Student: The target is a Yqey-like protein from Alphaproteobacteria, possibly just one domain of it, and the site is a mostly helical surface.

The target sequence is MLRNKFKNELSDAMKAKDTIRVSTVRLILAAIKDRDLESKRKGNGDLISDSNILDILAKMVKQRNETAKVYEKAGRNELAESEYKEIEVINAFMPKMLTKLELEKIIEESIKIIDAKTLRDLGKVISKIKEDYTGRCDFADVSQMVRERLEG

The starting minibinder is GMQAIIREYRELAKKIKKAGNPVFLQKIAPLGNYIQVSQEFGTNSLAELRKDLDALREAFEVYAAL

Computed backbone of the complex, before any changes:
């Protein structure tokens, strides 16, 4: 659960006296709390999903990039740098997109584990990869790559 | 004092809300919560509240001047 990662990171940042990391993780936790309260009020459950949390983080990064560019145009690079340091903290919790080489290895491993031999096995291979890698790859690309390997 | 910090916070919060930049909206809310806790329990350093408020105000005013 991403929630536990933020709590652990807050503790670590406090011990390290890393003020930007402390303040940034607190901002993340506050944004999640606001969305949890909104979700409860709408009757959609008490706690938002990890997928919803990742959407919050992506928005926070975009907003900070825009603000940092304003500071850079104003010649206030120290203020822009503060925003970029917050972005660095937020990005550490976001999944990185798999490179083509990483994806190829994962596909090869998944085919071997399932003992996939024909296109009848395509769905099983895709489902296997989705368990661990949703949000890190384009599954249209994955499907094509798996087809190519199963056909030859 | 605390009353001055509260007054300045409210003025800054109004300006941030009018400007509509989500970064500053996100940053002003936790400061308000910190002030409320300090007011209710009287245990937090006024110097730290002043420092946080002044830093946020400066960052916002530089942004808003553009």
């Amino acid at each position: 659960m991403l929630r536990n990662k933020f709590k652990n990171e807050l503790s670590d940042a406090m011990k390290a006296k890393d003020t930007i990391r402390v303040s940034t993780v607190r901002l993340i936790l506050a944004a999640i709390k606001d969305r949890d309260l909104e979700s409860k009020r709408k009757g959609n459950g008490d706690l938002i999903s990890d997928s919803n949390i990742l959407d919050i983080l992506a928005k926070m990064v975009k907003q900070r990039n825009e603000t940092a560019k304003v500071y850079e145009k104003a010649g206030r690079n120290e203020l822009a740098e503060s925003e970029y340091k917050e972005i660095e903290v937020i990005n550490a919790f976001m999944p990185k997109m798999l490179t083509k080489l990483e994806l190829e290895k994962i596909i090869e491993e998944s085919i071997k584990i399932i003992d996939a031999k024909t296109l009848r096995d395509l769905g099983k291979v895709i489902s296997k990869i989705k368990e661990d890698y949703t949000g890190r790859c384009d599954f249209a690309d994955v499907s094509q790559m798996v087809r190519e390997r199963l056909e030859g | 004092g605390m009353q001055a910090i509260i007054r300045e916070y409210r003025e800054l919060a109004k300006k941030i809300k009018k400007a509509g930049n989500p970064v500053f909206l996100q940053k002003i809310a936790p400061l308000g919560n910190y002030i409320q806790v300090s007011q209710e329990f009287g245990t937090n350093s006024l110097a730290e509240l002043r420092k946080d408020l002044d830093a946020l105000r400066e960052a916002f005013e530089v942004y808003a001047a553009l």

How do they meet?

Tutor: Every structure and binding effect here is a computational prediction, with no experimental measurement behind it. On the binder's second helix, V23 and Q26 meet target Q63 and R64, F24 rests on target T67, and K27 forms salt bridges with target E83 and E86. On its third helix and tail, V62, Y63 and L66 cover a patch around target V70 and Y71.

Student: Does the A29Y variant retain, exceed or fall short of the starting design's binding?

Tutor: It is predicted to retain it. Neither alanine nor tyrosine at this second-helix position makes lasting contact with the target, so the ring seems to add nothing. The starting design stays.

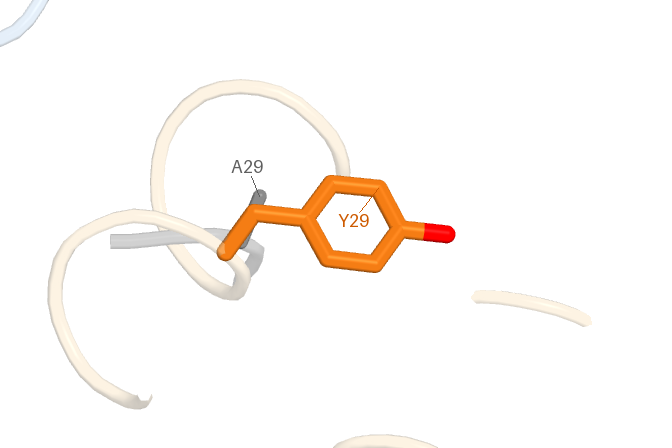
A29Y has no target residue near enough to draw; in close-ups the old side chain is gray, the new one orange and target residues blue. Here and below, any dashes link polar atoms that lie close in one sampled model; some don't hold up in repeat predictions, and the text doesn't count them.

Student: How does predicted affinity change with F24I and P30Y together?

Tutor: It holds steady, and neither is kept. In the second helix, I24 gives up target T67 and only grazes Y71, while Y30 lies against target R26 and L27, where proline just brushed L27. Binder Q26 also loses its hydrogen bond to target Q63. Gains and losses may cancel.

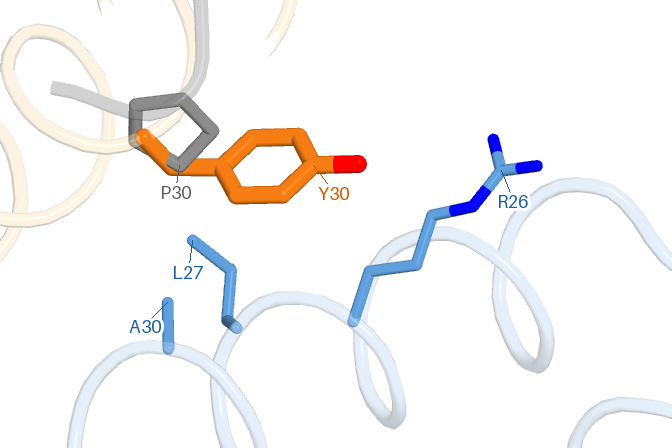
P30Y is shown with target R26, L27 and A30.

Student: If we swap in V62I, does the binder hold on any differently?

Tutor: Not really, in the prediction, so valine stays. Isoleucine, similarly branched and one carbon larger, touches the same target residues, Y71, R76 and L79. Binder P30 gains contact with target L27, while binder E58 loses its salt bridge to target R76.

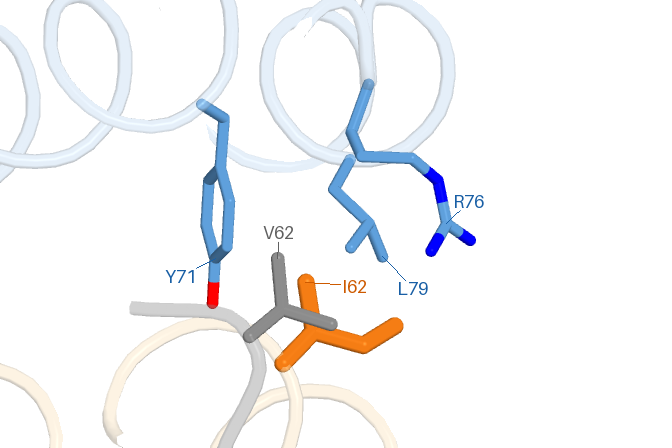
V62I appears beside target Y71, R76 and L79.

Student: Say we put in V37E. Gain, loss or no real change?

Tutor: A predicted gain, making this the best design so far. Neither side chain at this second-helix position steadily touches the target, though binder Q26 now reaches target M60. Glutamate may suit an exposed helix better than valine, but the contacts don't clearly explain the result.

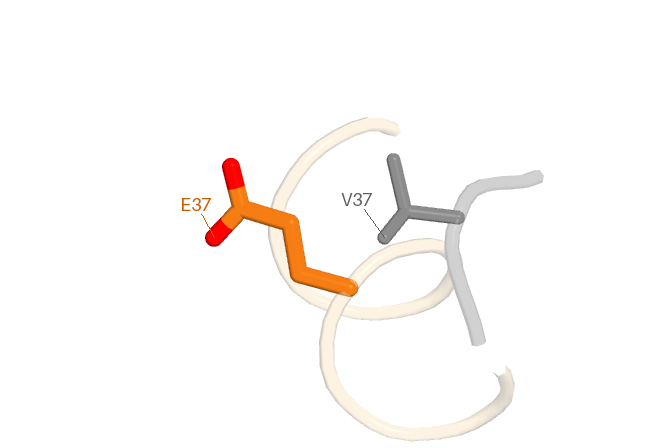
V37E is shown with no target residue close enough to draw.

Student: With E37 carried forward, is the F24W variant a stronger binder?

Tutor: No, it is predicted to be weaker. Both rings only skim target Y71 here, but with tryptophan, binder P22 and Q26 lose contacts with target Q63, and binder V23 leaves target R64. The larger ring may unsettle its neighbours.

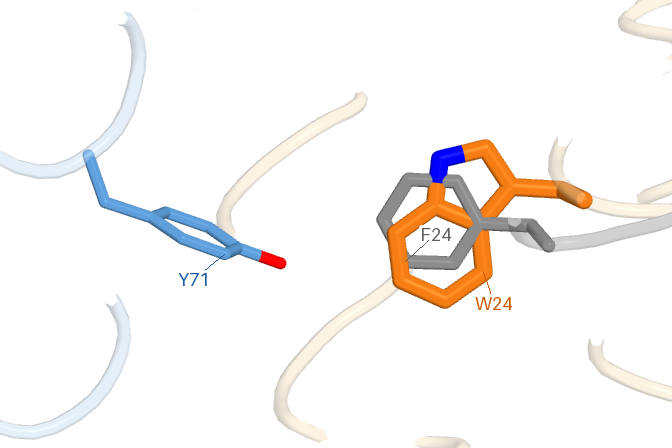
F24W is drawn next to target Y71.

Student: Does Q26E match, exceed or fall short of the best design so far?

Tutor: Its modelled binding falls short. Glutamine touches target M60 and hydrogen-bonds to Q63 and R64, whereas glutamate makes only a salt bridge to R64. An amide can both donate and accept hydrogen bonds, which probably suits this spot better than a charge.

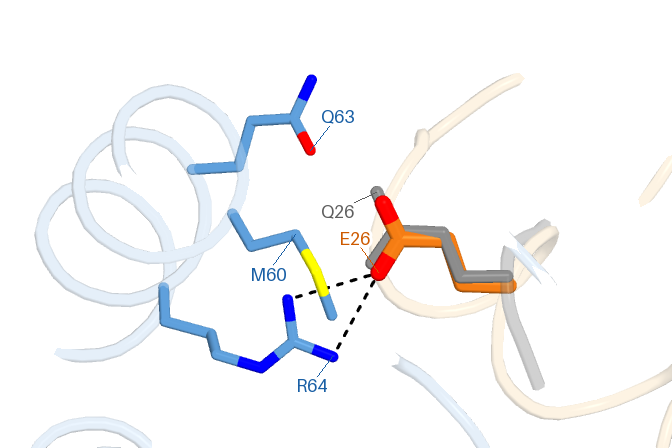
Q26E is shown among target M60, Q63 and R64.

Student: What happens to predicted affinity with V23E plus Q26F?

Tutor: It falls sharply. No reliable bound arrangement emerges, so the new contacts are unknown. Putting a charge where valine lay against target Q63 and R64 could hurt, as could removing glutamine's hydrogen bonds to them, but the blame can't be divided.

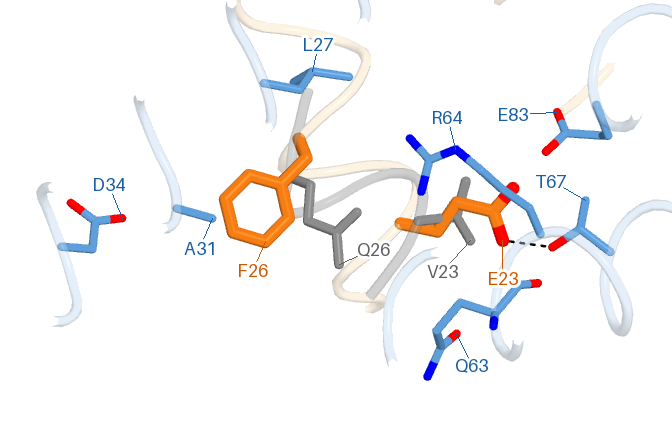
V23E and Q26F appear with target residues including L27, Q63, R64 and T67.

Student: Does swapping in L66Q alter the binder's hold?

Tutor: Yes, it is expected to hold on better, and Q66 joins E37 in the best design so far. This last residue lies against target V70 and A74 either way, and binder Q26 loses its touch on target M60. A polar side chain may suit the chain's end, though the contacts don't account for the gain.

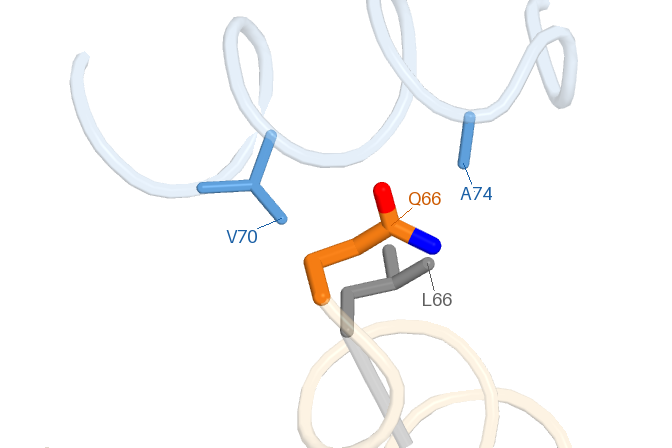
L66Q is shown beside target V70 and A74.

Student: Suppose we combine F24Y and V62I. Gain, loss or neither?

Tutor: A large predicted loss. F24 rested on target T67 and V62 on target Y71, R76 and L79, but the variant can't be placed with confidence. V62I alone was neutral earlier, which casts suspicion on the tyrosine without isolating it.

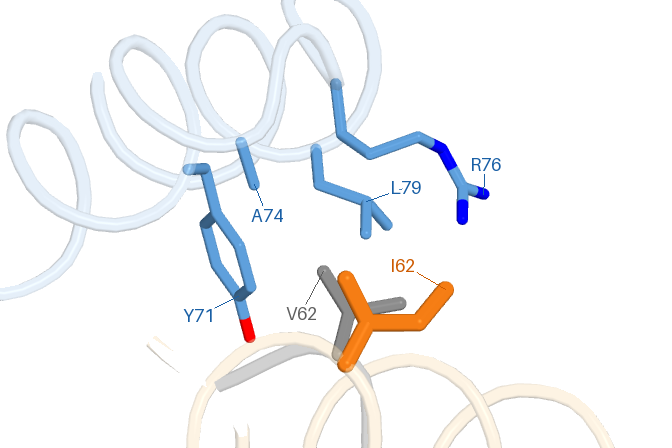
V62I is shown with target Y71, A74, R76 and L79, with the variant laid onto the earlier design's pose.

Student: Does V62L make a stronger binder?

Tutor: No, a far weaker one by prediction, with no trustworthy placement on the target. Valine and isoleucine both branch next to the backbone and fit against target Y71, R76 and L79. Leucine branches farther out, so shape seems to matter here beyond hydrophobicity.

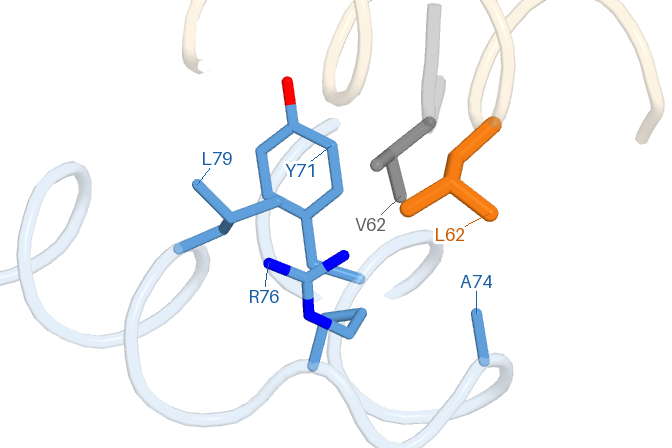
V62L is drawn with target Y71, A74, R76 and L79.

Student: Does F24Y alone retain, exceed or fall short of the best design so far?

Tutor: It falls far short in predicted binding. The residue trades packing against target T67 for a hydrogen bond to target Y71, while binder P30 and Y34 pick up contacts around target R26 and L27. Perhaps the hydroxyl costs more to accommodate than its bond repays.

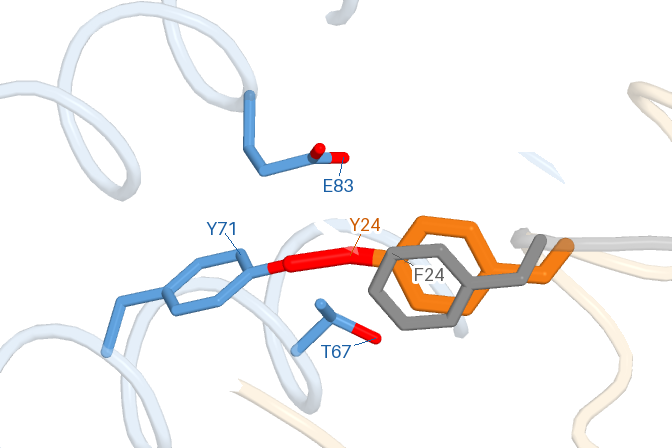
F24Y appears with target T67, Y71 and E83.

Student: And how does predicted affinity respond to F24I alone?

Tutor: It falls steeply. Isoleucine again leaves target T67 and scarcely reaches Y71, suggesting that phenylalanine's flat, nonpolar ring fits best. The same swap was tolerated alongside P30Y, which may have compensated, although that variant also lacked E37 and Q66.

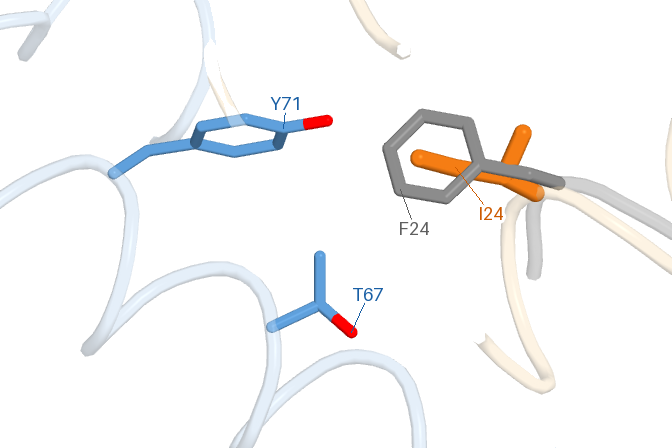
F24I is shown near target T67 and Y71.

Student: If we swap in P30A, is the hold any different?

Tutor: Yes, the modelled hold improves, and the swap enters the best design so far. Alanine settles against target L27, which proline hardly touched, and binder Y34 now meets target R26. Proline lacks the backbone hydrogen that helices use for bonding, so alanine may let the second helix sit better.

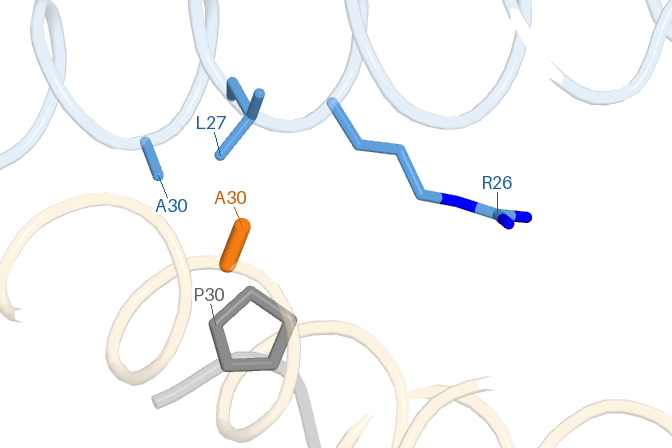
P30A is drawn with the target's R26, L27 and A30.

Student: Say we introduce K27R and V62R. Does binding gain, lose or stay level?

Tutor: It is predicted to lose heavily. Binder R27 keeps lysine's contacts with target L27, E83 and E86, but brings its positive charge near target R64. Binder R62 keeps only L79 of valine's three target partners. The salt bridge from binder E58 to target R76 goes too, as does the backbone hydrogen bond from binder A59 to target Y71. Either swap could be responsible.

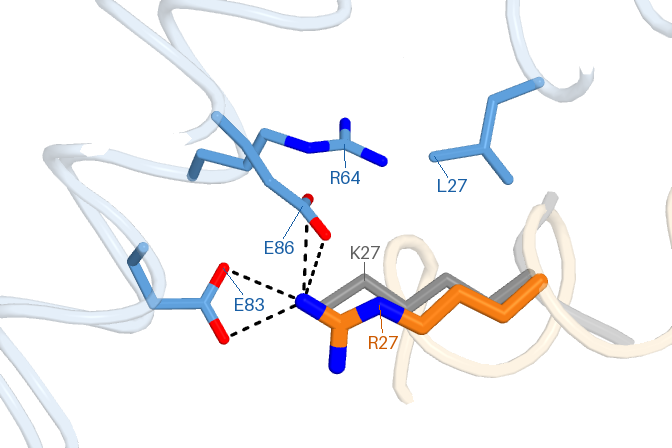
K27R is shown among target L27, R64, E83 and E86.

Student: Is the variant with Q26Y and Q66W a stronger binder?

Tutor: No, it is computed to be much weaker. Y26 touches target A31 in place of the hydrogen bonds to Q63 and R64, while W66 keeps target V70 and exchanges A74 for K73. The lost bonds are a plausible cause, but neither swap appears alone.

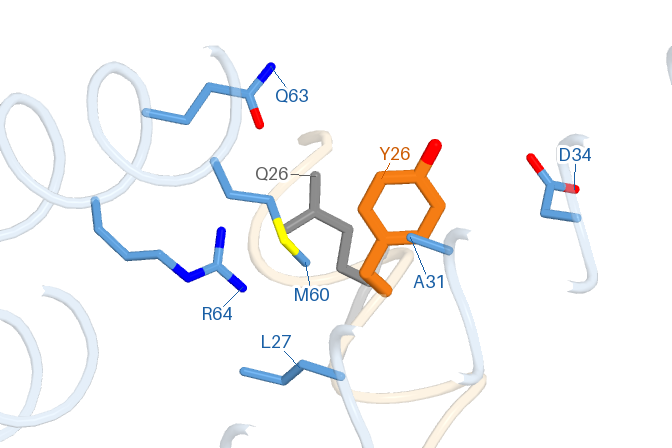
Q26Y appears with target residues including A31, M60, Q63 and R64.

Student: Do Y34M and N44V together match, exceed or fall short of the best design so far?

Tutor: They exceed its predicted binding, and both are carried forward. M34, in the second helix, lies against target R26 as tyrosine did. V44, in a loop, just brushes that arginine, where asparagine had no steady contact, and binder E37 gains a salt bridge to it. Flexible methionine may leave room for that pairing, but the credit belongs to the two swaps jointly.

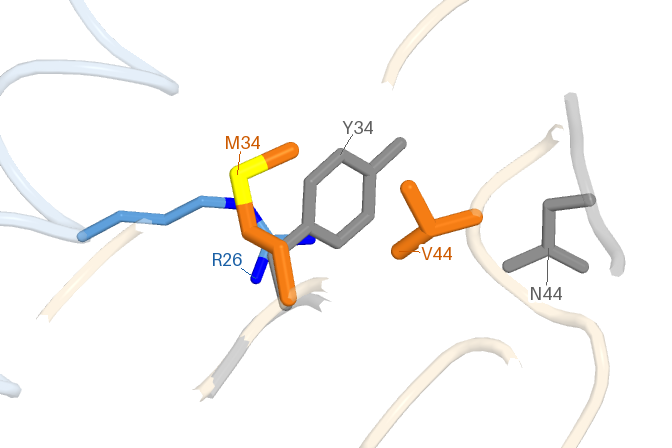
Y34M and N44V are shown with target R26.

Student: What does A30M in the binder do to predicted affinity?

Tutor: It lowers it. Methionine keeps target L27 and also reaches S23 and R26, so lost contact is no explanation. It may crowd the arrangement around target R26, though the earlier variant with tyrosine here shows that bulk is sometimes tolerated.

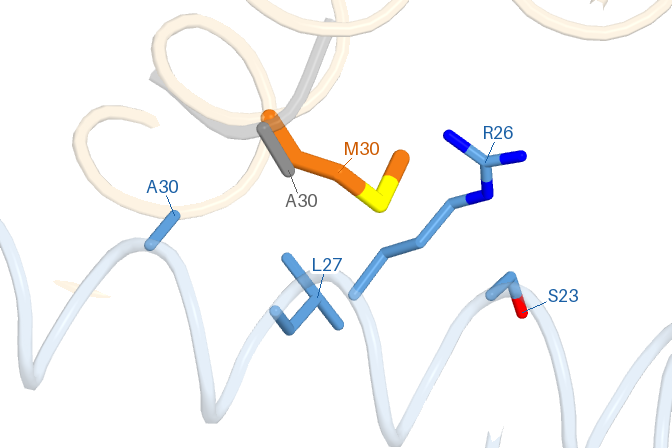
Binder swap A30M is drawn with the target's S23, R26, L27 and A30.

Student: With V23Y and S45G swapped in, does the binder hold on differently?

Tutor: Yes, it is predicted to lose hold. Y23 keeps target Q63 and R64, adds T67 and hydrogen-bonds to E83. However, binder K27 loses its salt bridge to that glutamate, and binder Q26 its hydrogen bond to target R64. Loop position 45 has no steady contact either way. Tyrosine may displace better interactions, or glycine may loosen the loop.

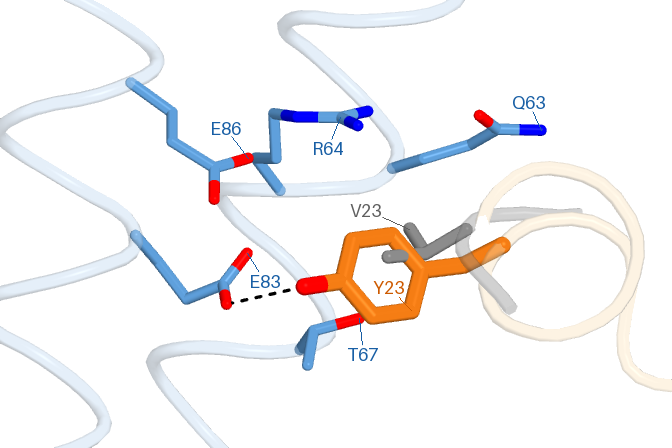
V23Y is shown with target Q63, R64, T67, E83 and E86.

Student: Which design ranks best overall?

Tutor: The one carrying P30A, Y34M, V37E, N44V and L66Q. Its predicted binding is far better than the starting design's, and its interface is modelled with confidence.

Its sequence is GMQAIIREYRELAKKIKKAGNPVFLQKIAALGNMIQESQEFGTVSLAELRKDLDALREAFEVYAAQ

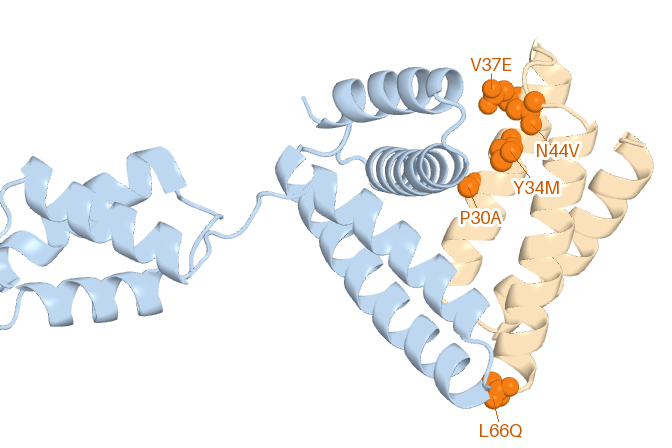
The whole final complex shows the target in pale blue and the binder in pale orange, with side chains that differ from the start as orange spheres.

Student: So what does this target want from a binder?

Tutor: Along the second helix, the predictions favor compact V23 and the amide of Q26 against target Q63 and R64, phenylalanine at 24, and K27 pairing with target E83 and E86. Farther along, they favor alanine at 30 against target L27, with flexible M34 and acidic E37 around target R26.

On the third helix, they favor valine or isoleucine at 62 against target Y71, R76 and L79, flanked by binder E58 and Y63, with glutamine preferred to leucine at the tail. They argue against replacing F24 or Q26, leucine at 62 and methionine at 30, and, less certainly, against charge or bulk at 23 and arginine at 27 or 62. Extra contacts alone don't ensure better predicted binding.